The target was the DUF3263 domain-containing protein from Nocardioides zeae.

Target sequence: MDDVTVTLTQDEALVVWAALRRWNDSDALDGLLLDGEPTALHRLLGALRDTLAATEGVEPSQVGAARSRLAG

Starting nanobody, numbered sequentially along the chain: QVQLQESGGGLVQAGGSLRLSCAASGSSVSDYIMDWDRQAPGKQRELVATIYRRGKIYYADSVKGRFTISRDNAKNTVYLQMNSLKPEDTAVYYCNAAQFDDSGDASSYWGQGTQVTVSS

Backbone model:
């Protein structure tokens, strides 16, 4: 099986991770996902969380600021 | 603020079972997204299982079918039932409670960890 590597900024990784967590914690995705999509999204969420946890100086509380920088 | 205390770790033979507990105080576990993570010596921390507030559950591929996460709100405790244990499951297991505020900011609280050692 071949792996694919993507590069995200710290802000992008933090915001995507937080969005996936928030969506999974609500009804937002109910009825929207096709076969395989829940598995792929959970694997992405796990990879982002693991990478962010290993990154010095990045904390979950920074999500709001990261989101503002990206919107801006 | 929530405080978390893991317990139930120990030494077990391959093929054996353990149940880890994550007892919470200060807040209800039902208010948080609850995770189990693990970290083996010399490796990065790895997400093992998640139970969301509404009950949706996620497992890492490496443990799916062998581990079960559950939540007992009356005891304010989250469990990880670990069956068919393998030497590669050896790690310190951590419990995490996370939530998002109205602004979308996240907070996260970790326990101190409990050691699981699986011998061949």
């Amino acid at each position: 099986m071949d792996d694919v590597t993507v590069t995200l900024t710290q802000d992008e990784a933090l915001v995507v991770w937080a969005a996936l967590r928030r969506w999974n914690d609500s009804d937002a995705l109910d009825g929207l996902l096709l076969d395989g999509e829940p598995t792929a999204l959970h694997r992405l969420l796990g990879a982002l969380r693991d990478t962010l946890a290993a990154t010095e100086g990045v904390e979950p509380s920074q999500v709001g600021a990261a989101r503002s920088r990206l919107a801006g | 603020q929530v405080q978390l205390q893991e317990s139930g770790g120990g030494l077990v033979q391959a093929g054996g079972s353990l149940r880890l507990s994550c007892a919470a105080s200060g807040s209800s576990v039902s208010d948080y997204i609850m995770d189990w993570d693990r970290q083996a010596p010399g490796k990065q921390r790895e997400l093992v299982a998640t139970i969301y507030r509404r009950g949706k559950i996620y497992y890492a591929d490496s443990v799916k079918g062998r581990f079960t996460i559950s939540r007992d709100n009356a005891k304010n405790t989250v469990y990880l039932q670990m069956n068919s244990l393998k030497p590669e499951d050896t790690a310190v297991y951590y419990c995490n409670a996370a939530q998002f505020d109205d602004s979308g900011d996240a907070s996260s609280y970790w326990g101190q960890g409990t050691q699981v050692t699986v011998s061949s």

All structures and binding outcomes described here were predicted by computation, and none was measured in an assay.

## Candidate 1: position 50

With arginine in place of Thr50 in CDR2, the nanobody was predicted to bind much worse. Thr50 had only grazed the target's Arg21, and the mutant could not be placed reliably. A long, positive side chain probably met crowding or repulsion there. The starting design remained the current lead.

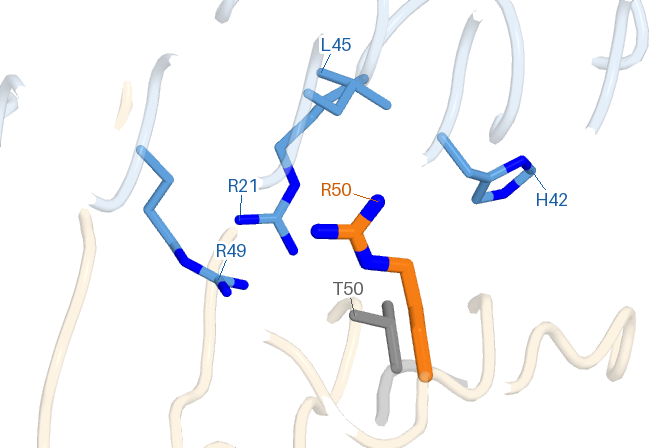
Arginine in place of Thr50 near target Arg21, His42 and Arg49, with the old side chain gray, the new one orange and target residues blue. Dashes in these pictures mark polar contacts in a single prediction; the text goes by what most predictions agree on, which may be fewer bonds.

## Candidate 2: positions 56 and 58

Glycine in place of Lys56 and serine in place of Tyr58 had a negative predicted effect. In CDR2, Lys56 had hydrogen-bonded to the backbone of target Asn24, while Tyr58 lay against target His42. No dependable complex emerged, perhaps because the shorter residues left these partners out of reach.

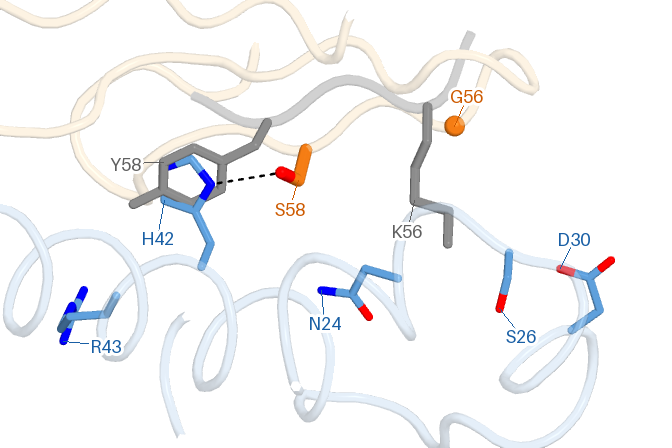
Glycine in place of Lys56 and serine in place of Tyr58, near target Asn24 and His42.

## Candidate 3: positions 52 and 96

This candidate carried phenylalanine in place of Tyr52 and glutamine in place of Asn96, and was predicted to bind worse. Tyr52 had rested on target Asn24 and Asp25, whereas Asn96 only brushed target Arg49. The tyrosine hydroxyl may suit that polar patch, but the new binding geometry was uncertain and neither mutation was tried alone.

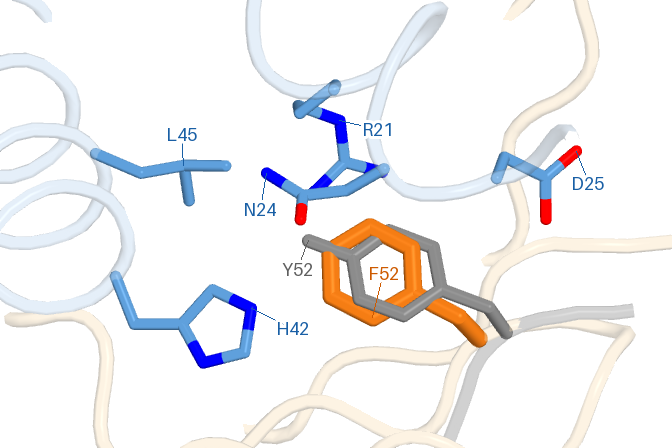
Phenylalanine in place of Tyr52, near target Arg21, Asn24 and Asp25.

## Candidate 4: positions 56 and 107

Arginine in place of Lys56, with threonine in place of Ser107, left predicted binding about the same. Arg56 lay against target Asn24 and formed a salt bridge with target Asp30, but lacked lysine's hydrogen bond to the Asn24 backbone, possibly an even trade. Binder position 107 made no lasting contact either way. Neither mutation was kept.

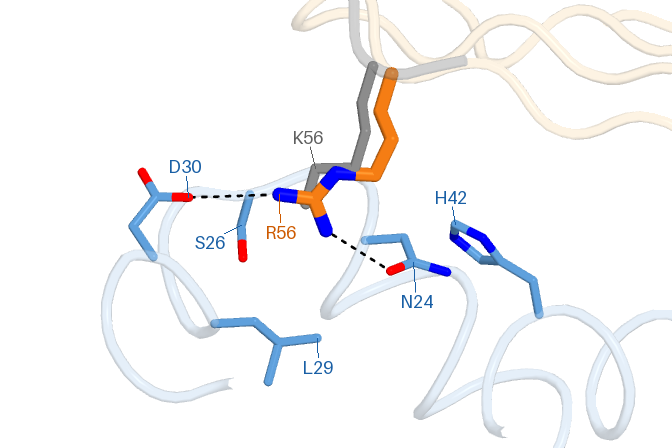
Arginine in place of Lys56, near target Asn24 and Asp30.

## Candidate 5: positions 33 and 53

The predicted effect of tyrosine in place of both Ile33 and Arg53 was negative. Ile33 in CDR1 had sat against target Arg21 and Asp25, and Arg53 had held that aspartate through packing, a backbone hydrogen bond and a salt bridge. The mutant had no trustworthy placement; lost charge or added bulk could have been responsible.

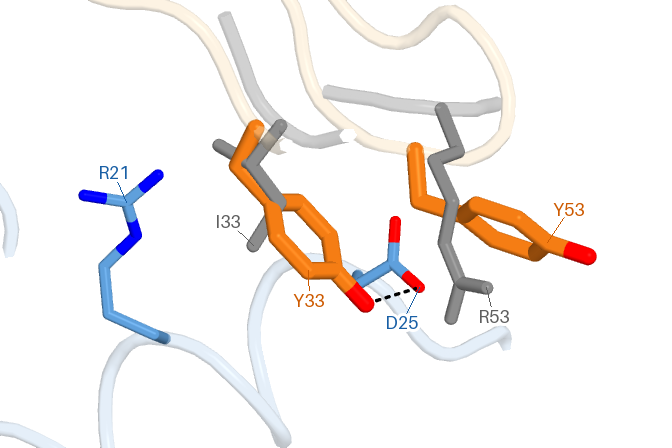
Tyrosine in place of both Ile33 and Arg53, near target Arg21 and Asp25.

## Candidate 6: positions 33 and 53

With lysine in place of both Ile33 and Arg53, the design was predicted to bind much worse. Its contacts could not be assigned reliably. Lysine preserved the charge at binder position 53, but at 33 it put a positive group where a hydrophobic one had touched target Arg21, a plausible source of repulsion.

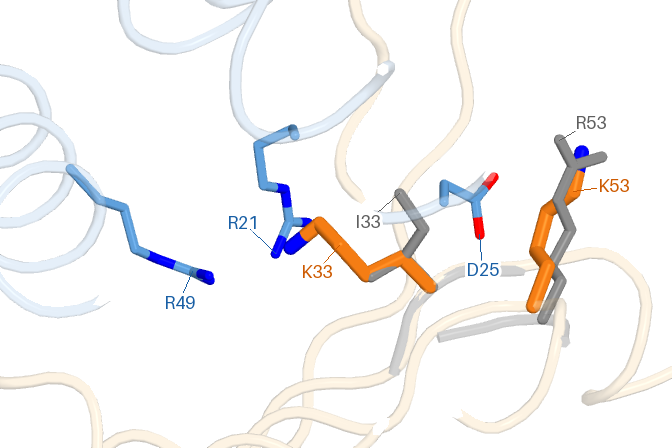
Lysine in place of both Ile33 and Arg53, overlaid on the earlier design's pose near target Arg21, Asp25 and Arg49.

## Candidate 7: positions 56 and 58

Arginine in place of Lys56, with threonine in place of Tyr58, had a large positive predicted effect. Arg56 formed the salt bridge to target Asp30 while retaining the hydrogen bond to the target's Asn24 backbone. Thr58 still touched target His42 and now hydrogen-bonded to it.

The framework contacts shifted too. Binder Leu47 settled against target His42 and Gly46, its backbone hydrogen bond moving from target Asp50 to His42, and binder Asp61 lost its salt bridge to target Arg43. Since Arg56 had brought no gain in candidate 4, the compact threonine probably mattered, alone or together with it. This design became the current lead.

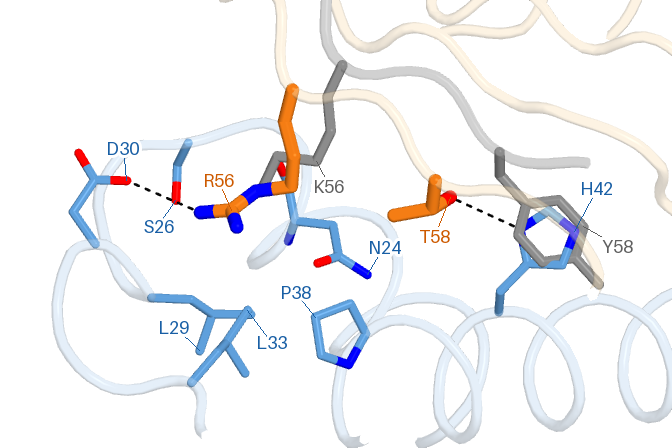
Arginine in place of Lys56 and threonine in place of Tyr58, near target Asn24, Asp30 and His42.

## Candidate 8: positions 105 and 106

Phenylalanine in place of Asp105 and valine in place of Ala106 made little predicted difference. These CDR3 positions still lay against target Ser61, Trp17 and Pro60, but lost their hydrogen bonds to the target backbone at Pro60, Ser61 and Gly64. Extra hydrophobic surface, or a new contact between binder Arg54 and target Asp27, may have compensated. The current lead was unchanged.

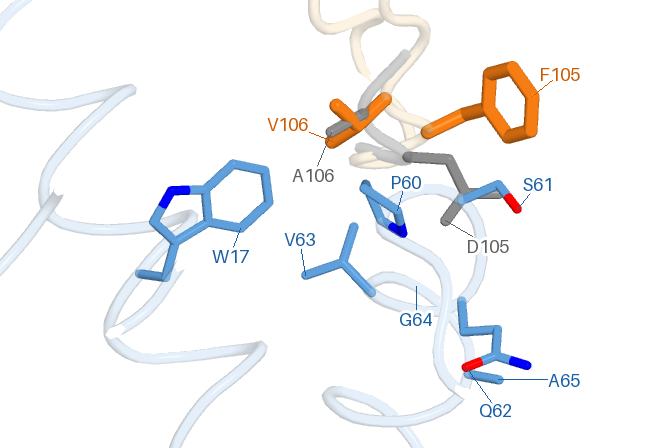
Phenylalanine in place of Asp105 and valine in place of Ala106, near target Trp17, Pro60 and Ser61.

## Candidate 9: positions 58 and 106

Given leucine in place of Thr58 and phenylalanine in place of Ala106, the nanobody was predicted to bind much worse. Leu58 touched target His42 without hydrogen-bonding to it, and binder Leu47 also lost its bond to that histidine. Phe106 reached target Val63 but gave up the backbone bonds to target Pro60 and Ser61. Neither the added packing nor a restored salt bridge from binder Asp61 to target Arg43 seemed to repay these losses.

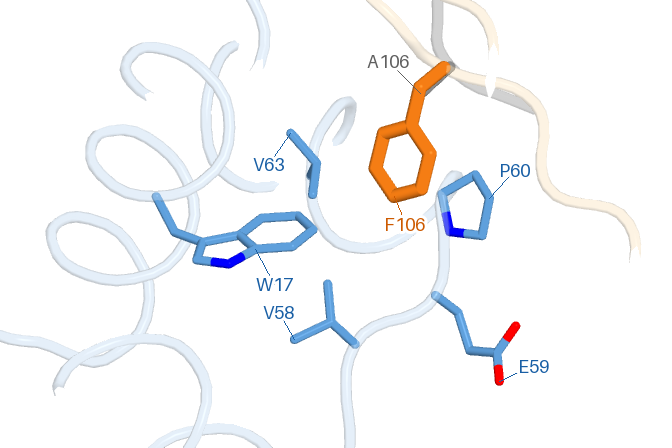
Phenylalanine in place of Ala106 near target Trp17, Pro60 and Val63, with the old binder overlaid on the new pose.

## Candidate 10: positions 59 and 104

For threonine in place of Tyr59 and tyrosine in place of Gly104, the predicted effect was negative. Binder position 59 stayed marginal, while Tyr104 gained packing against target Arg22 and Arg67. However, binder Asp105 lost contact with target Ser61, and hydrogen bonds from binder Ala106 and Lys64 to target Pro60 and Thr39, respectively, disappeared. Replacing the flexible glycine may have distorted CDR3.

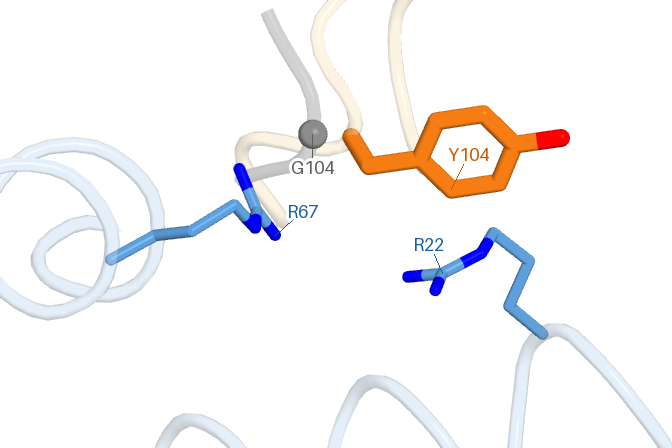
Tyrosine in place of Gly104, near target Arg22 and Arg67.

## Candidate 11: positions 53 and 58

Lysine in place of Arg53 and asparagine in place of Thr58 gave a design predicted to bind much worse. The original residues had engaged target Asp25 and His42, respectively, and no convincing complex was found without them. Charge and polarity were conserved, suggesting that side-chain shape mattered at one or both sites.

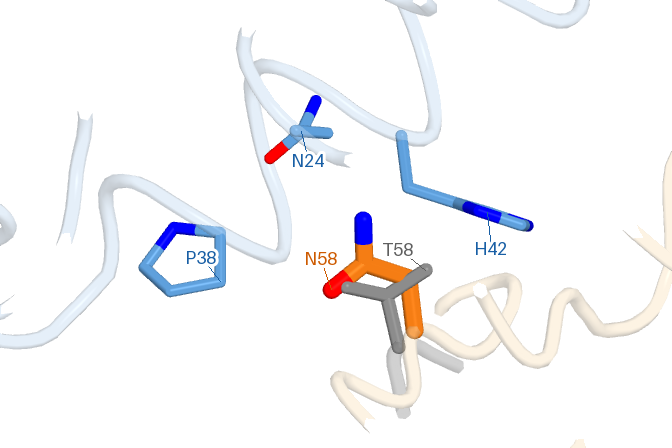
Asparagine in place of Thr58, near target Asn24, Pro38 and His42.

## Candidate 12: position 50

Arginine in place of Thr50, now made in the current lead, had a strongly negative predicted effect. Thr50 had lightly touched target Arg21 and His42, and the mutant's placement was unresolved. As in candidate 1, the site appeared to reject a large positive residue.

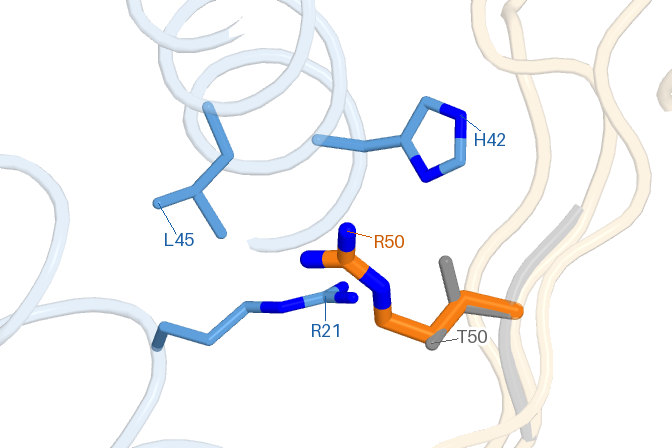
Arginine in place of Thr50, overlaid on the earlier design's pose near target Arg21, His42 and Leu45.

## Candidate 13: positions 35 and 105

With threonine in place of Asp35 and leucine in place of Asp105, the design was predicted to bind much worse. Asp35 had formed a salt bridge with target Arg21, and Asp105 had touched target Ser61 and bonded to the target's Gly64 backbone. No reliable geometry emerged. Candidate 8 had tolerated losing Asp105, which pointed tentatively to Thr35 or the combination.

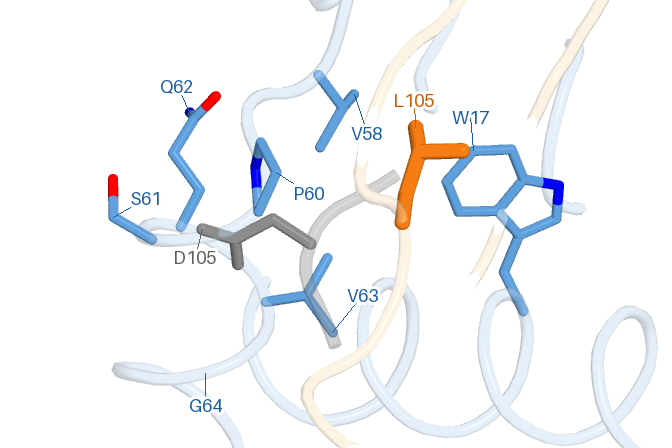
Leucine in place of Asp105, near target Pro60, Ser61 and Gly64.

## Candidate 14: position 98

With aspartate in place of Ala98, the nanobody was predicted to bind better. The alanine, in CDR3, had scarcely reached target Arg21, whereas the carboxylate formed a salt bridge with it. Binder Phe100 also gained contact with target Trp17. Pairing the arginine's charge was the likely benefit, and this candidate became the current lead.

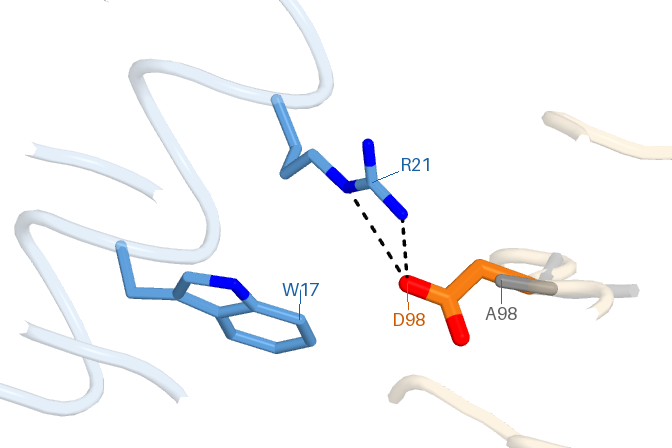
Aspartate in place of Ala98, near target Trp17 and Arg21.

## Candidate 15: positions 102 and 106

The predicted effect of alanine in place of Asp102 and asparagine in place of Ala106 was positive. Binder position 102 had no persistent contact before or after. Asn106, like alanine, lay against target Trp17 and Pro60 and shared a backbone hydrogen bond with the proline. The contacts did not explain the gain. Both mutations were carried into the current lead.

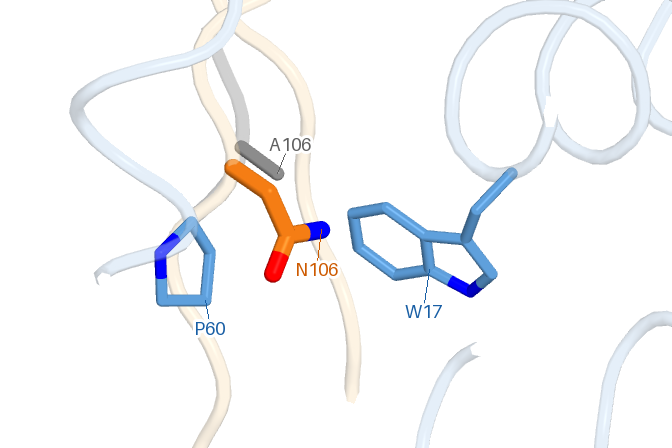
Asparagine in place of Ala106, near target Trp17 and Pro60.

## Candidate 16: position 108

Glutamate in place of Ser108 had a negative predicted effect. Unlike serine, it reached target Pro60, but binder Asp105 lost its contact with target Ser61 and its bond to the target's Val63 backbone. The salt bridge from binder Arg54 to target Asp27 also vanished. These losses apparently outweighed the new contact.

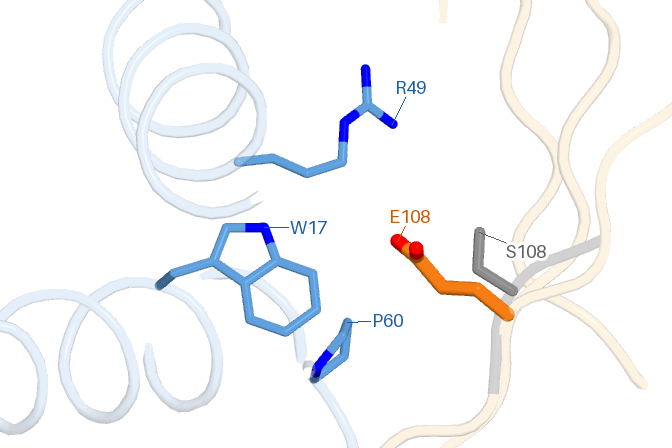
Glutamate in place of Ser108, near target Trp17, Arg49 and Pro60.

## Candidate 17: positions 59 and 99

Tryptophan in place of Tyr59 and serine in place of Gln99 left predicted binding essentially unchanged. Either ring only skimmed target Thr39 and His42, and binder position 99 had no steady partner. Binder Tyr52 gained a hydrogen bond to target Asn24, perhaps offsetting the one lost between binder Lys64 and target Thr39. The mutations were not retained.

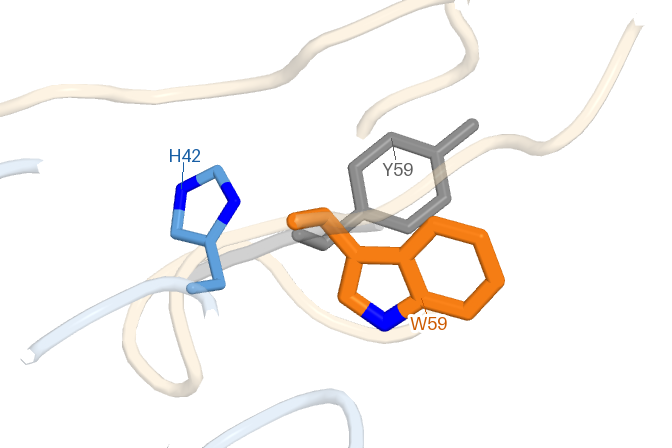
Tryptophan in place of Tyr59, near target His42.

## Candidate 18: positions 57 and 59

For threonine in place of Ile57 and tryptophan in place of Tyr59, the predicted effect was roughly neutral. Binder position 57 made no stable contact, and 59 remained peripheral. Binder Arg54 lost its salt bridge to target Asp27, Arg56 its packing against target Asn24, and Lys64 its bond to target Thr39, so the contacts did not account for the even result. The current lead stood.

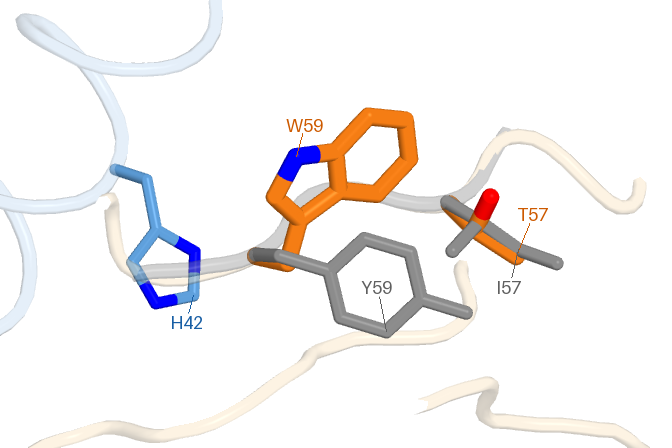
Threonine in place of Ile57 and tryptophan in place of Tyr59, with target His42.

## Candidate 19: position 35

With tyrosine in place of Asp35, the design was predicted to bind about as well as the current lead. Salt bridges to target Arg21 and Arg49 gave way to glancing contacts, and binder Phe100 exchanged target Trp17 and Ala18 for Arg22. Binder Asp98, absent from candidate 13, may have made Asp35 dispensable, or tyrosine may simply have fitted better than threonine. The mutation was not kept.

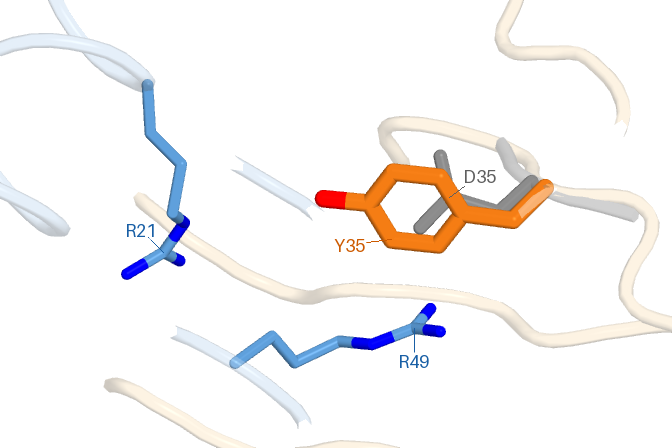
Tyrosine in place of Asp35, near target Arg21 and Arg49.

## The resulting design

Candidate 15 was the best overall, predicted to bind much better than the start and with a confidently modelled interface. It carried arginine in place of Lys56, threonine in place of Tyr58, aspartate in place of Ala98, alanine in place of Asp102 and asparagine in place of Ala106.

Final sequence: QVQLQESGGGLVQAGGSLRLSCAASGSSVSDYIMDWDRQAPGKQRELVATIYRRGRITYADSVKGRFTISRDNAKNTVYLQMNSLKPEDTAVYYCNADQFDASGDNSSYWGQGTQVTVSS

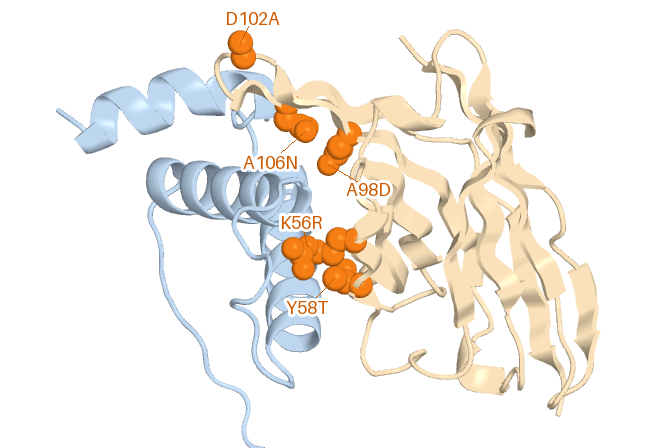
The whole final complex, with the target pale blue, the binder pale orange and side chains that differ from the start as orange spheres.

## What the predictions favored

The predictions favored matching charge patch by patch. Binder arginines at 53, 54 and 56 paired with target Asp25, Asp27 and Asp30, while binder aspartates at 35, 37 and 98 served target Arg21 and Arg49. Asp98 was the only gain isolated by a single mutation, and in its presence Asp35 could give way to tyrosine.

Around these charges, the preferred binder had a compact, hydrogen-bonding threonine at 58, which joined Leu47 on target His42. Its Ile33, Tyr52 and Phe100 supplied hydrophobic and aromatic packing along the target helix from Trp17 to Asp25, and its Asp105 and Asn106 bonded to the target backbone between Pro60 and Gly64.

The predictions argued against arginine at binder position 50 and glutamate at 108. Less certainly, because the mutations came in pairs, they disfavored replacing Ile33, Tyr52, Arg53 or Thr58, and placing large aromatics at 104 or 106. Extra packing brought no predicted gain where it came at the expense of existing hydrogen bonds.